Designing a minibinder against phosphoribosyl-ATP pyrophosphatase

Our target is phosphoribosyl-ATP pyrophosphatase from Cyanobacteriota.

Here is its sequence: MSDPLQHLFSTICDRRDNPNEQSYTCKLLAGGDNKILKKIGEEAAEVVMACKDDDPDAIASEVADLLYHTLVAMAHHNVDVDAVYQHLEARRR

And here is the minibinder we start from: SAKDNRSPATIRILERTDAIAMPYIRIVMANIGGLSHEVLRNFVRFLKLLDKAQDEDRIPTDALLEEVVAASERLGELLREALQ

Structure prediction before any mutation:
């Protein structure tokens, strides 16, 4: 059983490789860095505000949105989620 | 698509406001821990409005275009004040 991020990343990669006009993910990928990175900036600011508001439901929601858009950026640049896991594992002591 | 039927005035507004989005993202990210809630709300509002106006499946209304421009100008004012 894959973790939720692996599953989401696989779905995003499928949309990259098999695009359709109606998918939000496909629209992001078609827009490239300009569209994707603007969303990352937006979601990062929303995470900051949710934390300052001490709103647990908003924090979880905005973190999920940030994670999604960063995975789209990774797929666009052909960066595998396993590469991120390797960096995280290297930081464990 | 609806994008192909946009007026020259609409295209120019969207191009001008889109051109400042990345510079504003860069400035906000470099200073994000020190920016007020008001600045961050206006940053998010600007990006959301711009994204909505750029939706290729629709032609933005004049009201939406006015909101995008106003949000861009307000954010610029707030950033200048925060970073002087």
């Amino acid at each position: 059983m894959s973790d939720p991020l692996q599953h989401l990343f696989s779905t995003i990669c499928d949309r990259r490789d098999n695009p359709n006009e109606q998918s939000y993910t496909c629209k992001l990928l078609a827009g490239g860095d300009n569209k994707i990175l603007k969303k990352i900036g937006e979601e990062a600011a929303e995470v900051v505000m949710a934390c300052k508001d001490d709103d647990p439901d908003a924090i979880a929601s905005e973190v999920a949105d940030l994670l999604y858009h960063t995975l789209v950026a990774m797929a666009h640049h052909n960066v595998d989620v396993d590469a991120v896991y390797q960096h995280l594992e290297a930081r464990r002591r | 698509s609806a994008k192909d039927n946009r007026s020259p005035a609409t295209i120019r507004i969207l191009e001008r406001t889109d051109a400042i989005a990345m510079p504003y993202i860069r400035i906000v990210m470099a200073n994000i821990g020190g920016l007020s809630h008001e600045v961050l709300r206006n940053f998010v509002r600007f990006l959301k409005l711009l994204d909505k106006a750029q939706d290729e499946d629709r032609i933005p209304t004049d009201a939406l275009l006015e909101e995008v421009v106003a949000a861009s100008e307000r954010l610029g004012e707030l950033l200048r004040e925060a970073l002087q």

Every structure here comes from a model, and every effect on binding is predicted from those structures rather than measured.

We take the starting design as the reference and begin with two substitutions in the binder, V44M and D57L. Val44, on helix 2, rests against the target's Glu42 and Glu46, while Asp57, in a loop, forms a salt bridge with target Lys27. The pair is computed to be unfavorable, so the reference stays. The mutant has no reliable placement on the target, which leaves us no new contacts to read. Leucine cannot keep the salt bridge, though the longer methionine could also be responsible.

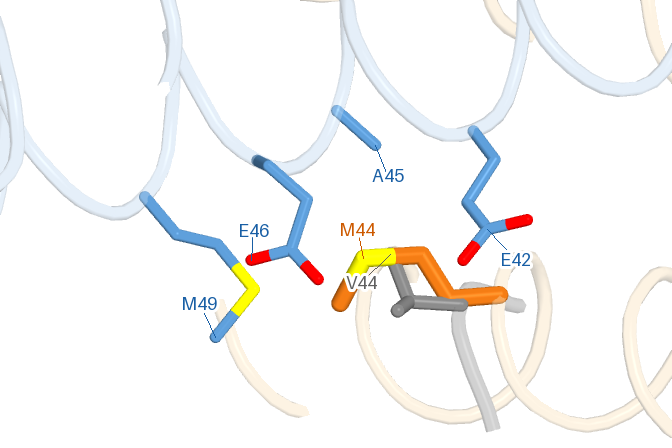
V44M beside target Glu42, Ala45, Glu46 and Met49, with the old side chain in gray, the new one in orange and the target's residues in blue. In every panel, a dashed line is a polar contact in that particular model; the text counts only contacts that most of the models share.

Next come F43W and D57Q. The binder's Phe43, on helix 2, lies over target Gly41 and Ala45, and its Asp57 pairs with target Lys27. The modelled interaction gets weaker, and the binder's position becomes uncertain. Glycine and alanine leave a shallow space on a helix, which may fit a phenyl ring better than tryptophan's double ring. Glutamine, meanwhile, gives up the charge facing the lysine.

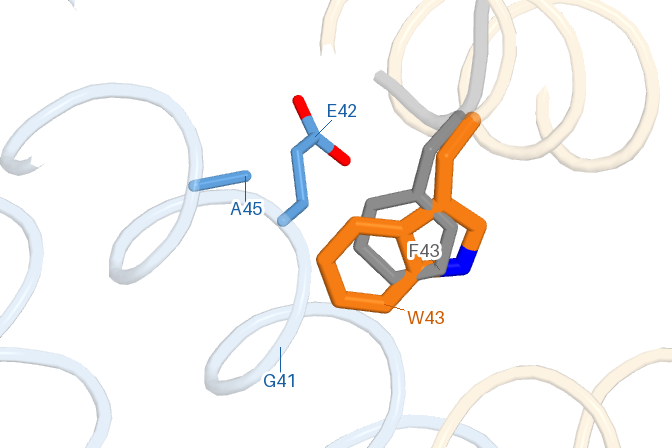
F43W with target Gly41, Glu42 and Ala45.

Now consider L40M with L47V, both on helix 2. Leu40 touches the target's Val48 and Met49, and Leu47 leans on its Glu42. This mutant is predicted to diminish binding. No dependable arrangement emerges, but methionine is more flexible than leucine, and valine is shorter and less at home in a helix, so either might loosen the fit.

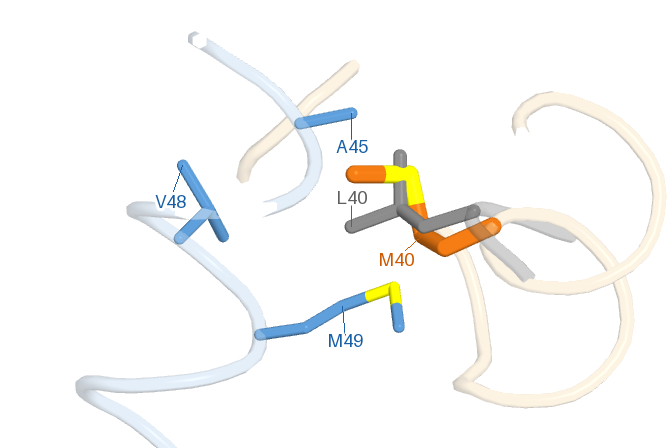
L40M near target Ala45, Val48 and Met49.

In the mutant combining L47E and D57L, we replace the leucine beside target Glu42 and the aspartate paired with target Lys27. The combination is predicted to be harmful. We have no trustworthy geometry for it, although the charges suggest a reason: one substitution puts an acid next to an acid, and the other takes an acid away from a lysine.

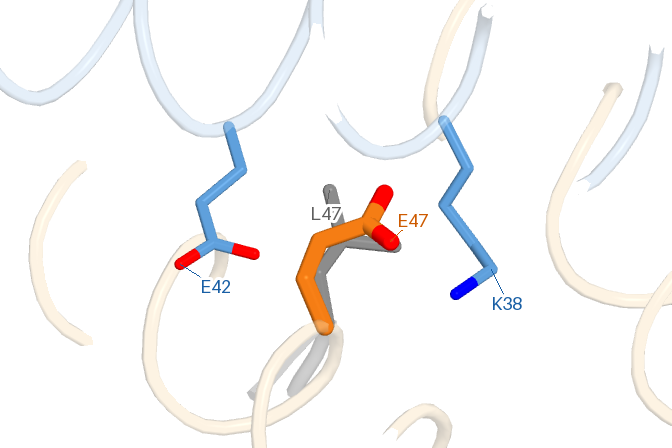
L47E with target Lys38 and Glu42.

M22K and F43N involve two of the binder's helices. Met22, on helix 1, contacts target Leu37, while Phe43, on helix 2, covers target Gly41 and Ala45. Together they are computed to be unfavorable, and the model cannot place the binder with confidence. Both trade a hydrophobic side chain for a polar one, which probably suits these nonpolar spots poorly.

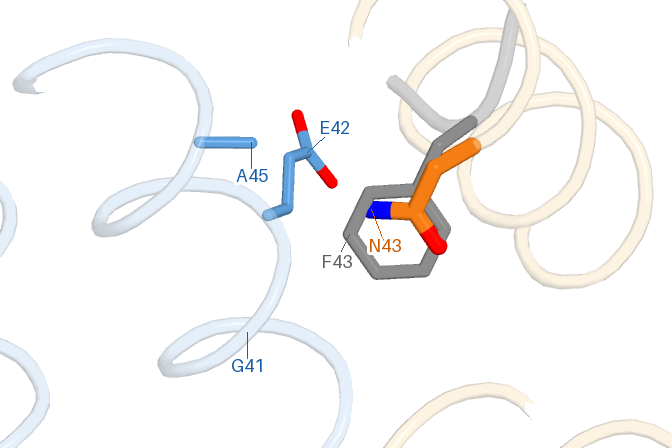
F43N next to target Gly41, Glu42 and Ala45.

What about A21Q with I25Y? Ala21 and Ile25 sit a turn apart on helix 1, both against the target's Lys38. Here the modelled interaction weakens, with no well-defined complex to inspect. Both new side chains are larger than those they replace, so crowding around the lysine is a reasonable guess.

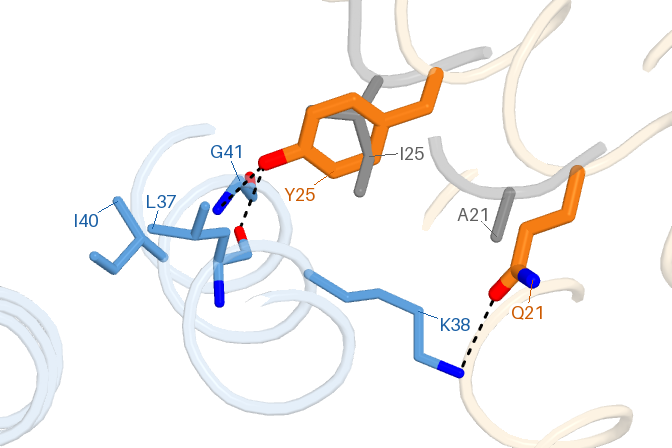
I25Y and A21Q with target Leu37, Lys38, Ile40 and Gly41.

L40I and L47I swap two leucines for their isomer, one facing target Val48 and Met49 and the other facing target Glu42. The swap is predicted to diminish binding, and the new contacts are unresolved. Isoleucine has the same volume as leucine but branches closer to the backbone, which suggests that shape matters at one or both positions.

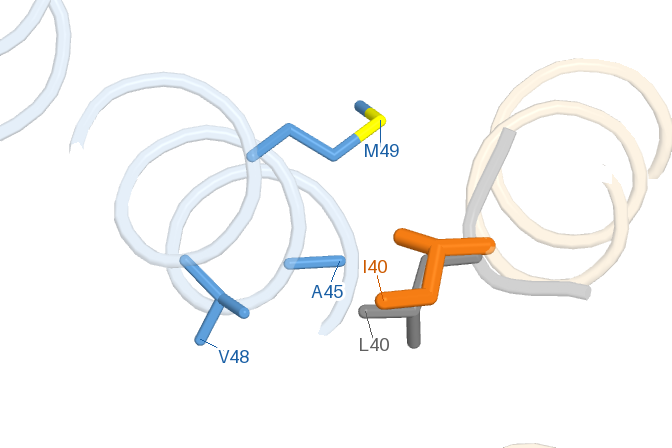
L40I beside target Ala45, Val48 and Met49.

We turn to D18N and D51Q. On helix 1, Asp18 makes a hydrogen bond to target Asn34 and a salt bridge with target Lys38. On helix 2, Asp51 pairs with target Lys35. The mutant is computed to be unfavorable and finds no convincing position on the target. Amides can still form hydrogen bonds, so the likelier loss is the negative charge that complemented these lysines.

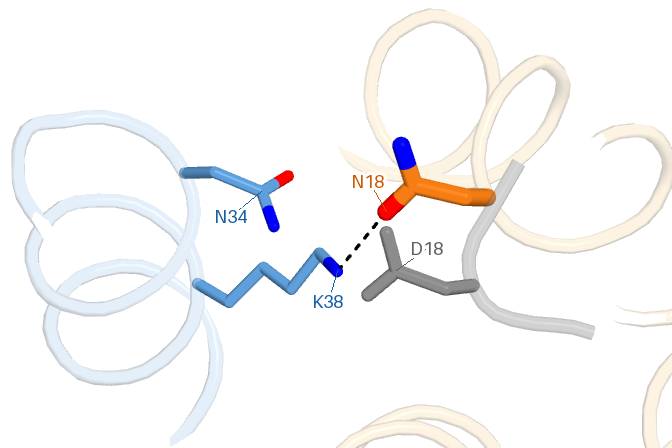
D18N with target Asn34 and Lys38.

Take I25G together with H37W. The binder's Ile25 lies along target Lys38, and its His37, on helix 2, touches target Met49. The prediction is that these substitutions are harmful. How the mutant would sit is unclear. Glycine removes a packing side chain and tends to destabilize a helix, and tryptophan may be awkward in the histidine's place, but we cannot separate the two effects.

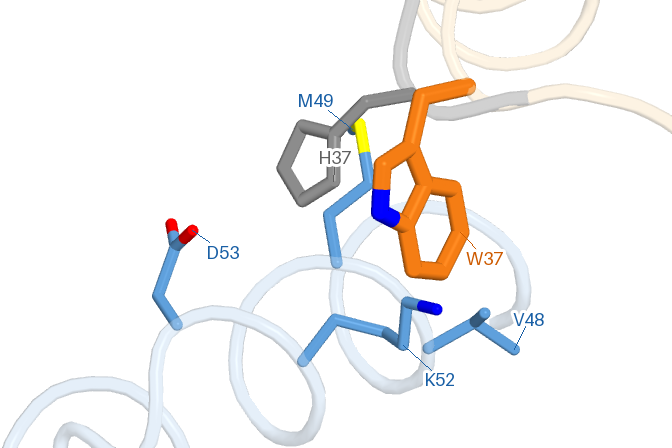
H37W among target Val48, Met49, Lys52 and Asp53.

L47A and K48M alter neighbors on helix 2. Both original residues rest against target Glu42, and the binder's Lys48 also forms salt bridges with that glutamate and target Glu46. The modelled interaction gets weaker. Without a reliable structure, we can only infer that alanine leaves a gap, that methionine leaves the acidic patch without a countercharge, or both.

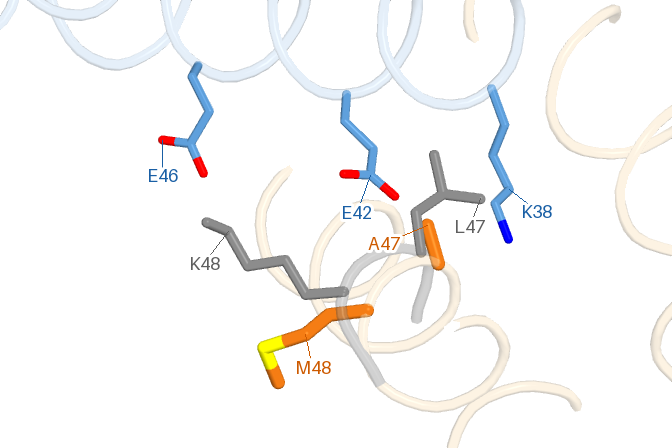
K48M and L47A with target Lys38, Glu42 and Glu46.

Then we have L35F and L40V. Leu35, in a binder loop, makes a hydrogen bond through its backbone to target Lys52, and the binder's Leu40 meets target Val48 and Met49. Binding is predicted to diminish, and the docking is uncertain. Valine may fall short of the hydrophobic patch, while a phenyl ring could change how the loop lies.

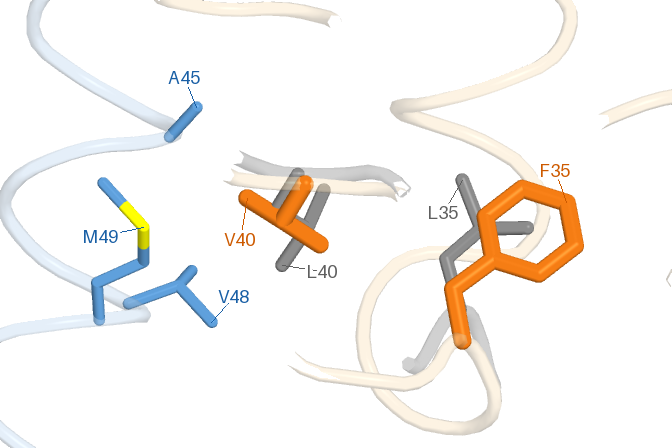
L40V and L35F near target Ala45, Val48 and Met49.

Our next mutant carries D18E and I25L, both on helix 1. Asp18 bonds to the target's Asn34 and Lys38, and Ile25 rests against that same lysine. This pair is computed to be strongly favorable, and it becomes the reference, with both substitutions carried forward.

Glu18 keeps the hydrogen bond and the salt bridge, while Leu25 reaches target Leu37 as well as Lys38. Contacts appear elsewhere too: the binder's Met22 and Leu47 now touch target Lys38, and its Ile32 meets target Ala44. Glutamate preserves the charge with a longer reach, leucine moves the branch outward, and both favor a helix more than the residues they replace. The binder may therefore settle more snugly, though we cannot say which substitution does more.

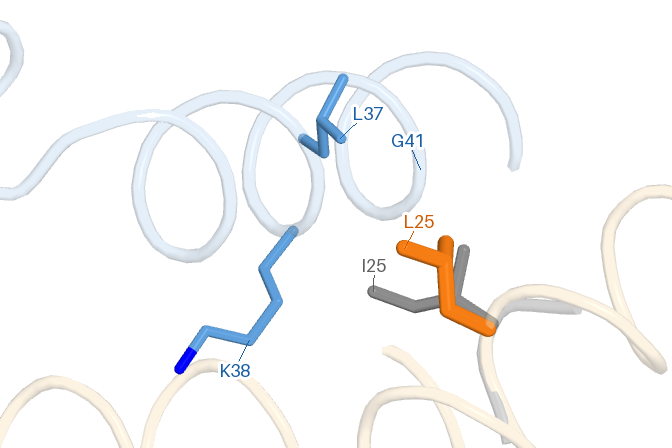
I25L with target Leu37, Lys38 and Gly41.

On this reference we try L35R and K48I. The backbone of the binder's Leu35 bonds to target Lys52, and its Lys48 lies against target Glu42, now its only salt-bridge partner. The modelled interaction gets much weaker, and no clear binding mode remains. Arginine brings a positive charge near a target lysine, and isoleucine removes one from beside a glutamate, so either could upset the charge pairing.

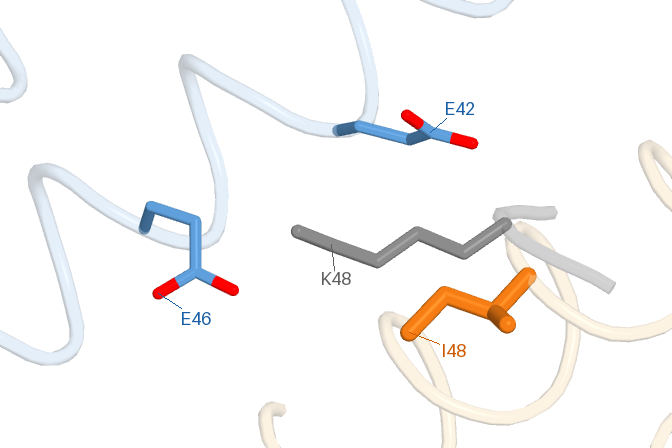
K48I beside target Glu42 and Glu46.

H37Y comes paired with L47A. In the reference, the binder's His37 touches target Met49 and Lys52 and makes a hydrogen bond to target Asp53, while its Leu47 spans target Lys38 and Glu42. The pair is predicted to be very harmful. The complex is too uncertain to interpret, but tyrosine may not reproduce the histidine's hydrogen bond, and alanine is probably too short to cover what leucine did.

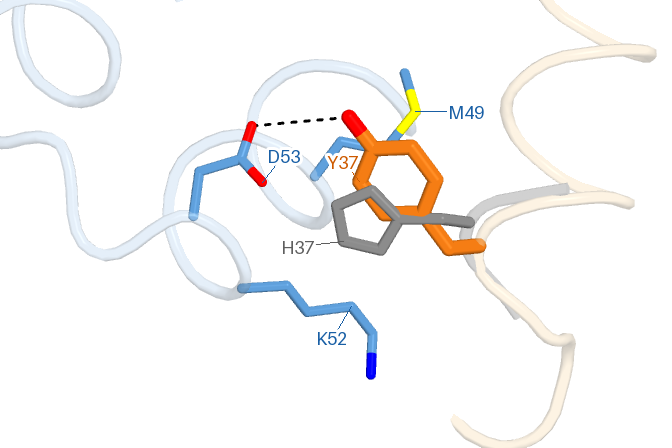
H37Y with target Met49, Lys52 and Asp53.

Now look at E18Q and H37V. The binder's Glu18 engages target Asn34 and Lys38, and its His37 sits among target Met49, Lys52 and Asp53. These substitutions are predicted to diminish binding sharply, leaving no credible placement. Glutamine cannot form a salt bridge, and valine's side chain cannot form a hydrogen bond, so polar links may be lost in separate parts of the interface.

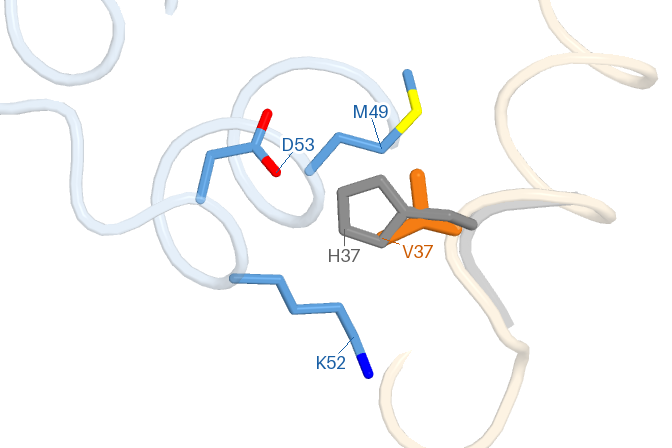
H37V next to target Met49, Lys52 and Asp53.

Another mutant combines P23T, on helix 1, with E81R, on helix 3. Neither Pro23 nor Glu81 has a consistent contact with the target. The combination is predicted to boost binding greatly, so we keep both substitutions in a new reference.

Thr23 and Arg81 make no lasting contact with the target either, so their contacts do not explain the result. One possibility lies within the binder. Proline lacks the backbone hydrogen that a helix uses for bonding, and replacing it could steady the stretch carrying Met22 and Leu25. The charge reversal at position 81 might instead matter, through the binder's fold or its overall charge. Neither substitution is tested alone.

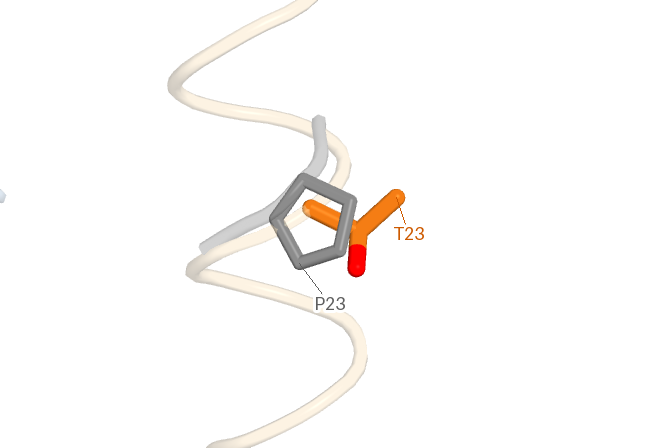
P23T, with no target residue near enough to be drawn.

From there we move to I32F and V44H. Ile32, on helix 1, fits against the target's Ala44, Ala45 and Val48, and the binder's Val44 meets target Glu42 and Glu46. This mutant is computed to be highly unfavorable, and its position on the target is poorly defined. Both substitutions put a ring where a compact branched side chain was, which may hold the helices away from the target.

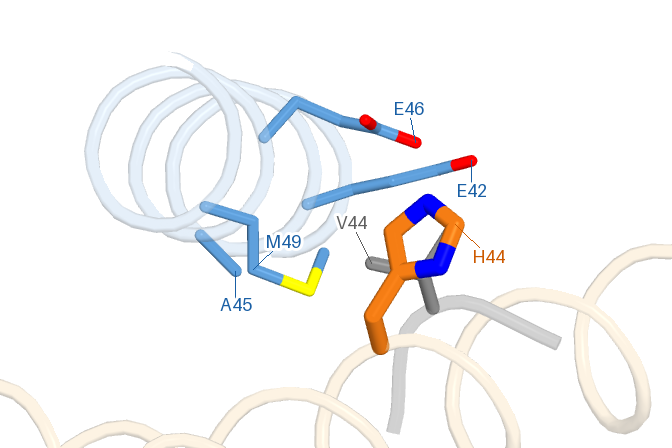
V44H with target Glu42, Ala45, Glu46 and Met49.

With L35P and F43H, we change the loop residue whose backbone bonds to target Lys52 and the ring that covers target Gly41 and Ala45. The modelled interaction becomes far weaker. There are no dependable new contacts to go on. Proline restricts the backbone and might distort the loop, while histidine offers a smaller, more polar ring to a nonpolar surface.

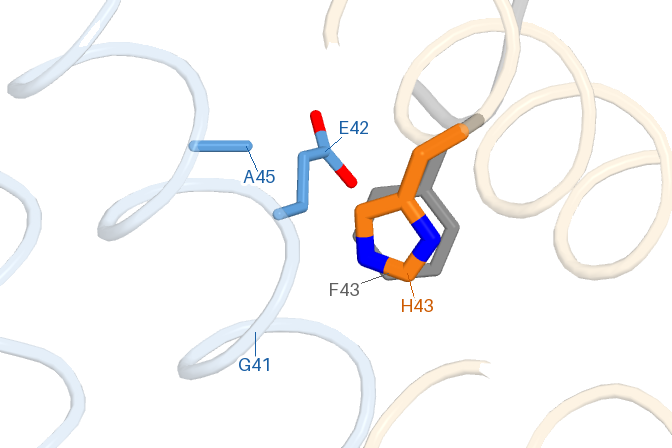
F43H beside target Gly41, Glu42 and Ala45.

Consider H37D with D51N. The binder's His37 contacts target Met49 and Lys52 and bonds to target Asp53, and its Asp51 has a salt bridge with target Lys35. The pair is predicted to be very harmful, and the reference stands. In the model, the new Asp37 gains a salt bridge with target Lys52 but lies close to the like charge of target Asp53, and it no longer touches Met49. Asn51 holds target Lys35 by a hydrogen bond alone. Repulsion and the lost interactions plausibly outweigh the new bridge.

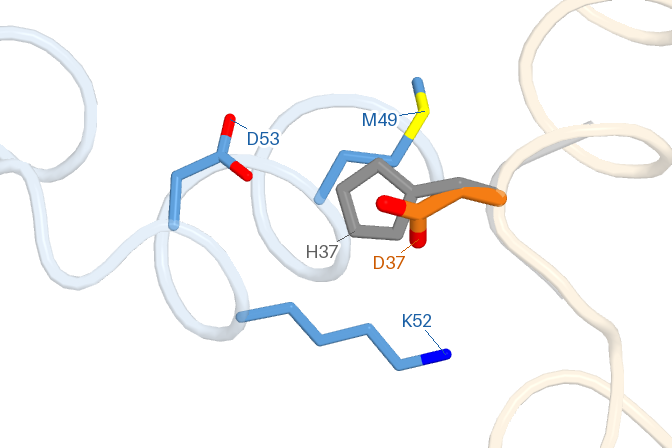
H37D with target Met49, Lys52 and Asp53.

The best design overall therefore carries D18E, I25L, P23T and E81R. Its interface is modelled with confidence, and its predicted binding is far better than that of the starting design.

Here is its sequence: SAKDNRSPATIRILERTEAIAMTYLRIVMANIGGLSHEVLRNFVRFLKLLDKAQDEDRIPTDALLEEVVAASERLGELLRRALQ

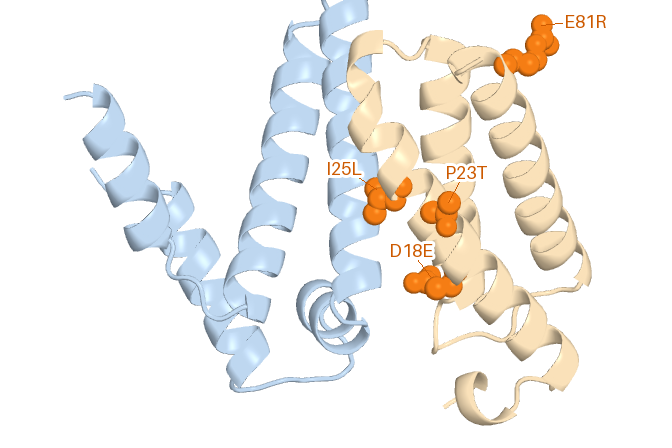
The whole final complex, with the target in pale blue, the binder in pale orange and the side chains that differ from the start as orange spheres.

So what does this target want from a binder? Our substitutions all come in pairs, so lessons about single positions are inferences. The predictions favor a closely fitted hydrophobic face on two helices. On binder helix 1, Met22 and Leu25 lie against target Lys38, with the leucine also reaching Leu37, and Met29 and Ile32 gather around target Ala44. On binder helix 2, Leu40 meets target Ala45, Val48 and Met49, Phe43 covers target Gly41 and Ala45, and Val44 and Leu47 flank target Glu42.

Around that face, the predictions favor matching charges: acids at binder positions 18, 51 and 57 for target Lys38, Lys35 and Lys27, respectively, and a lysine at 48 for target Glu42. They also favor histidine at 37, bonding to target Asp53, and a loop that offers the backbone of Leu35 to target Lys52. Away from the interface, they favor threonine in place of the helical proline at 23 together with arginine at 81. The changes they argue against are neutralizing the paired charges, placing an acid beside target Glu42 or Asp53, and making the central hydrophobic side chains much bulkier, smaller or more polar.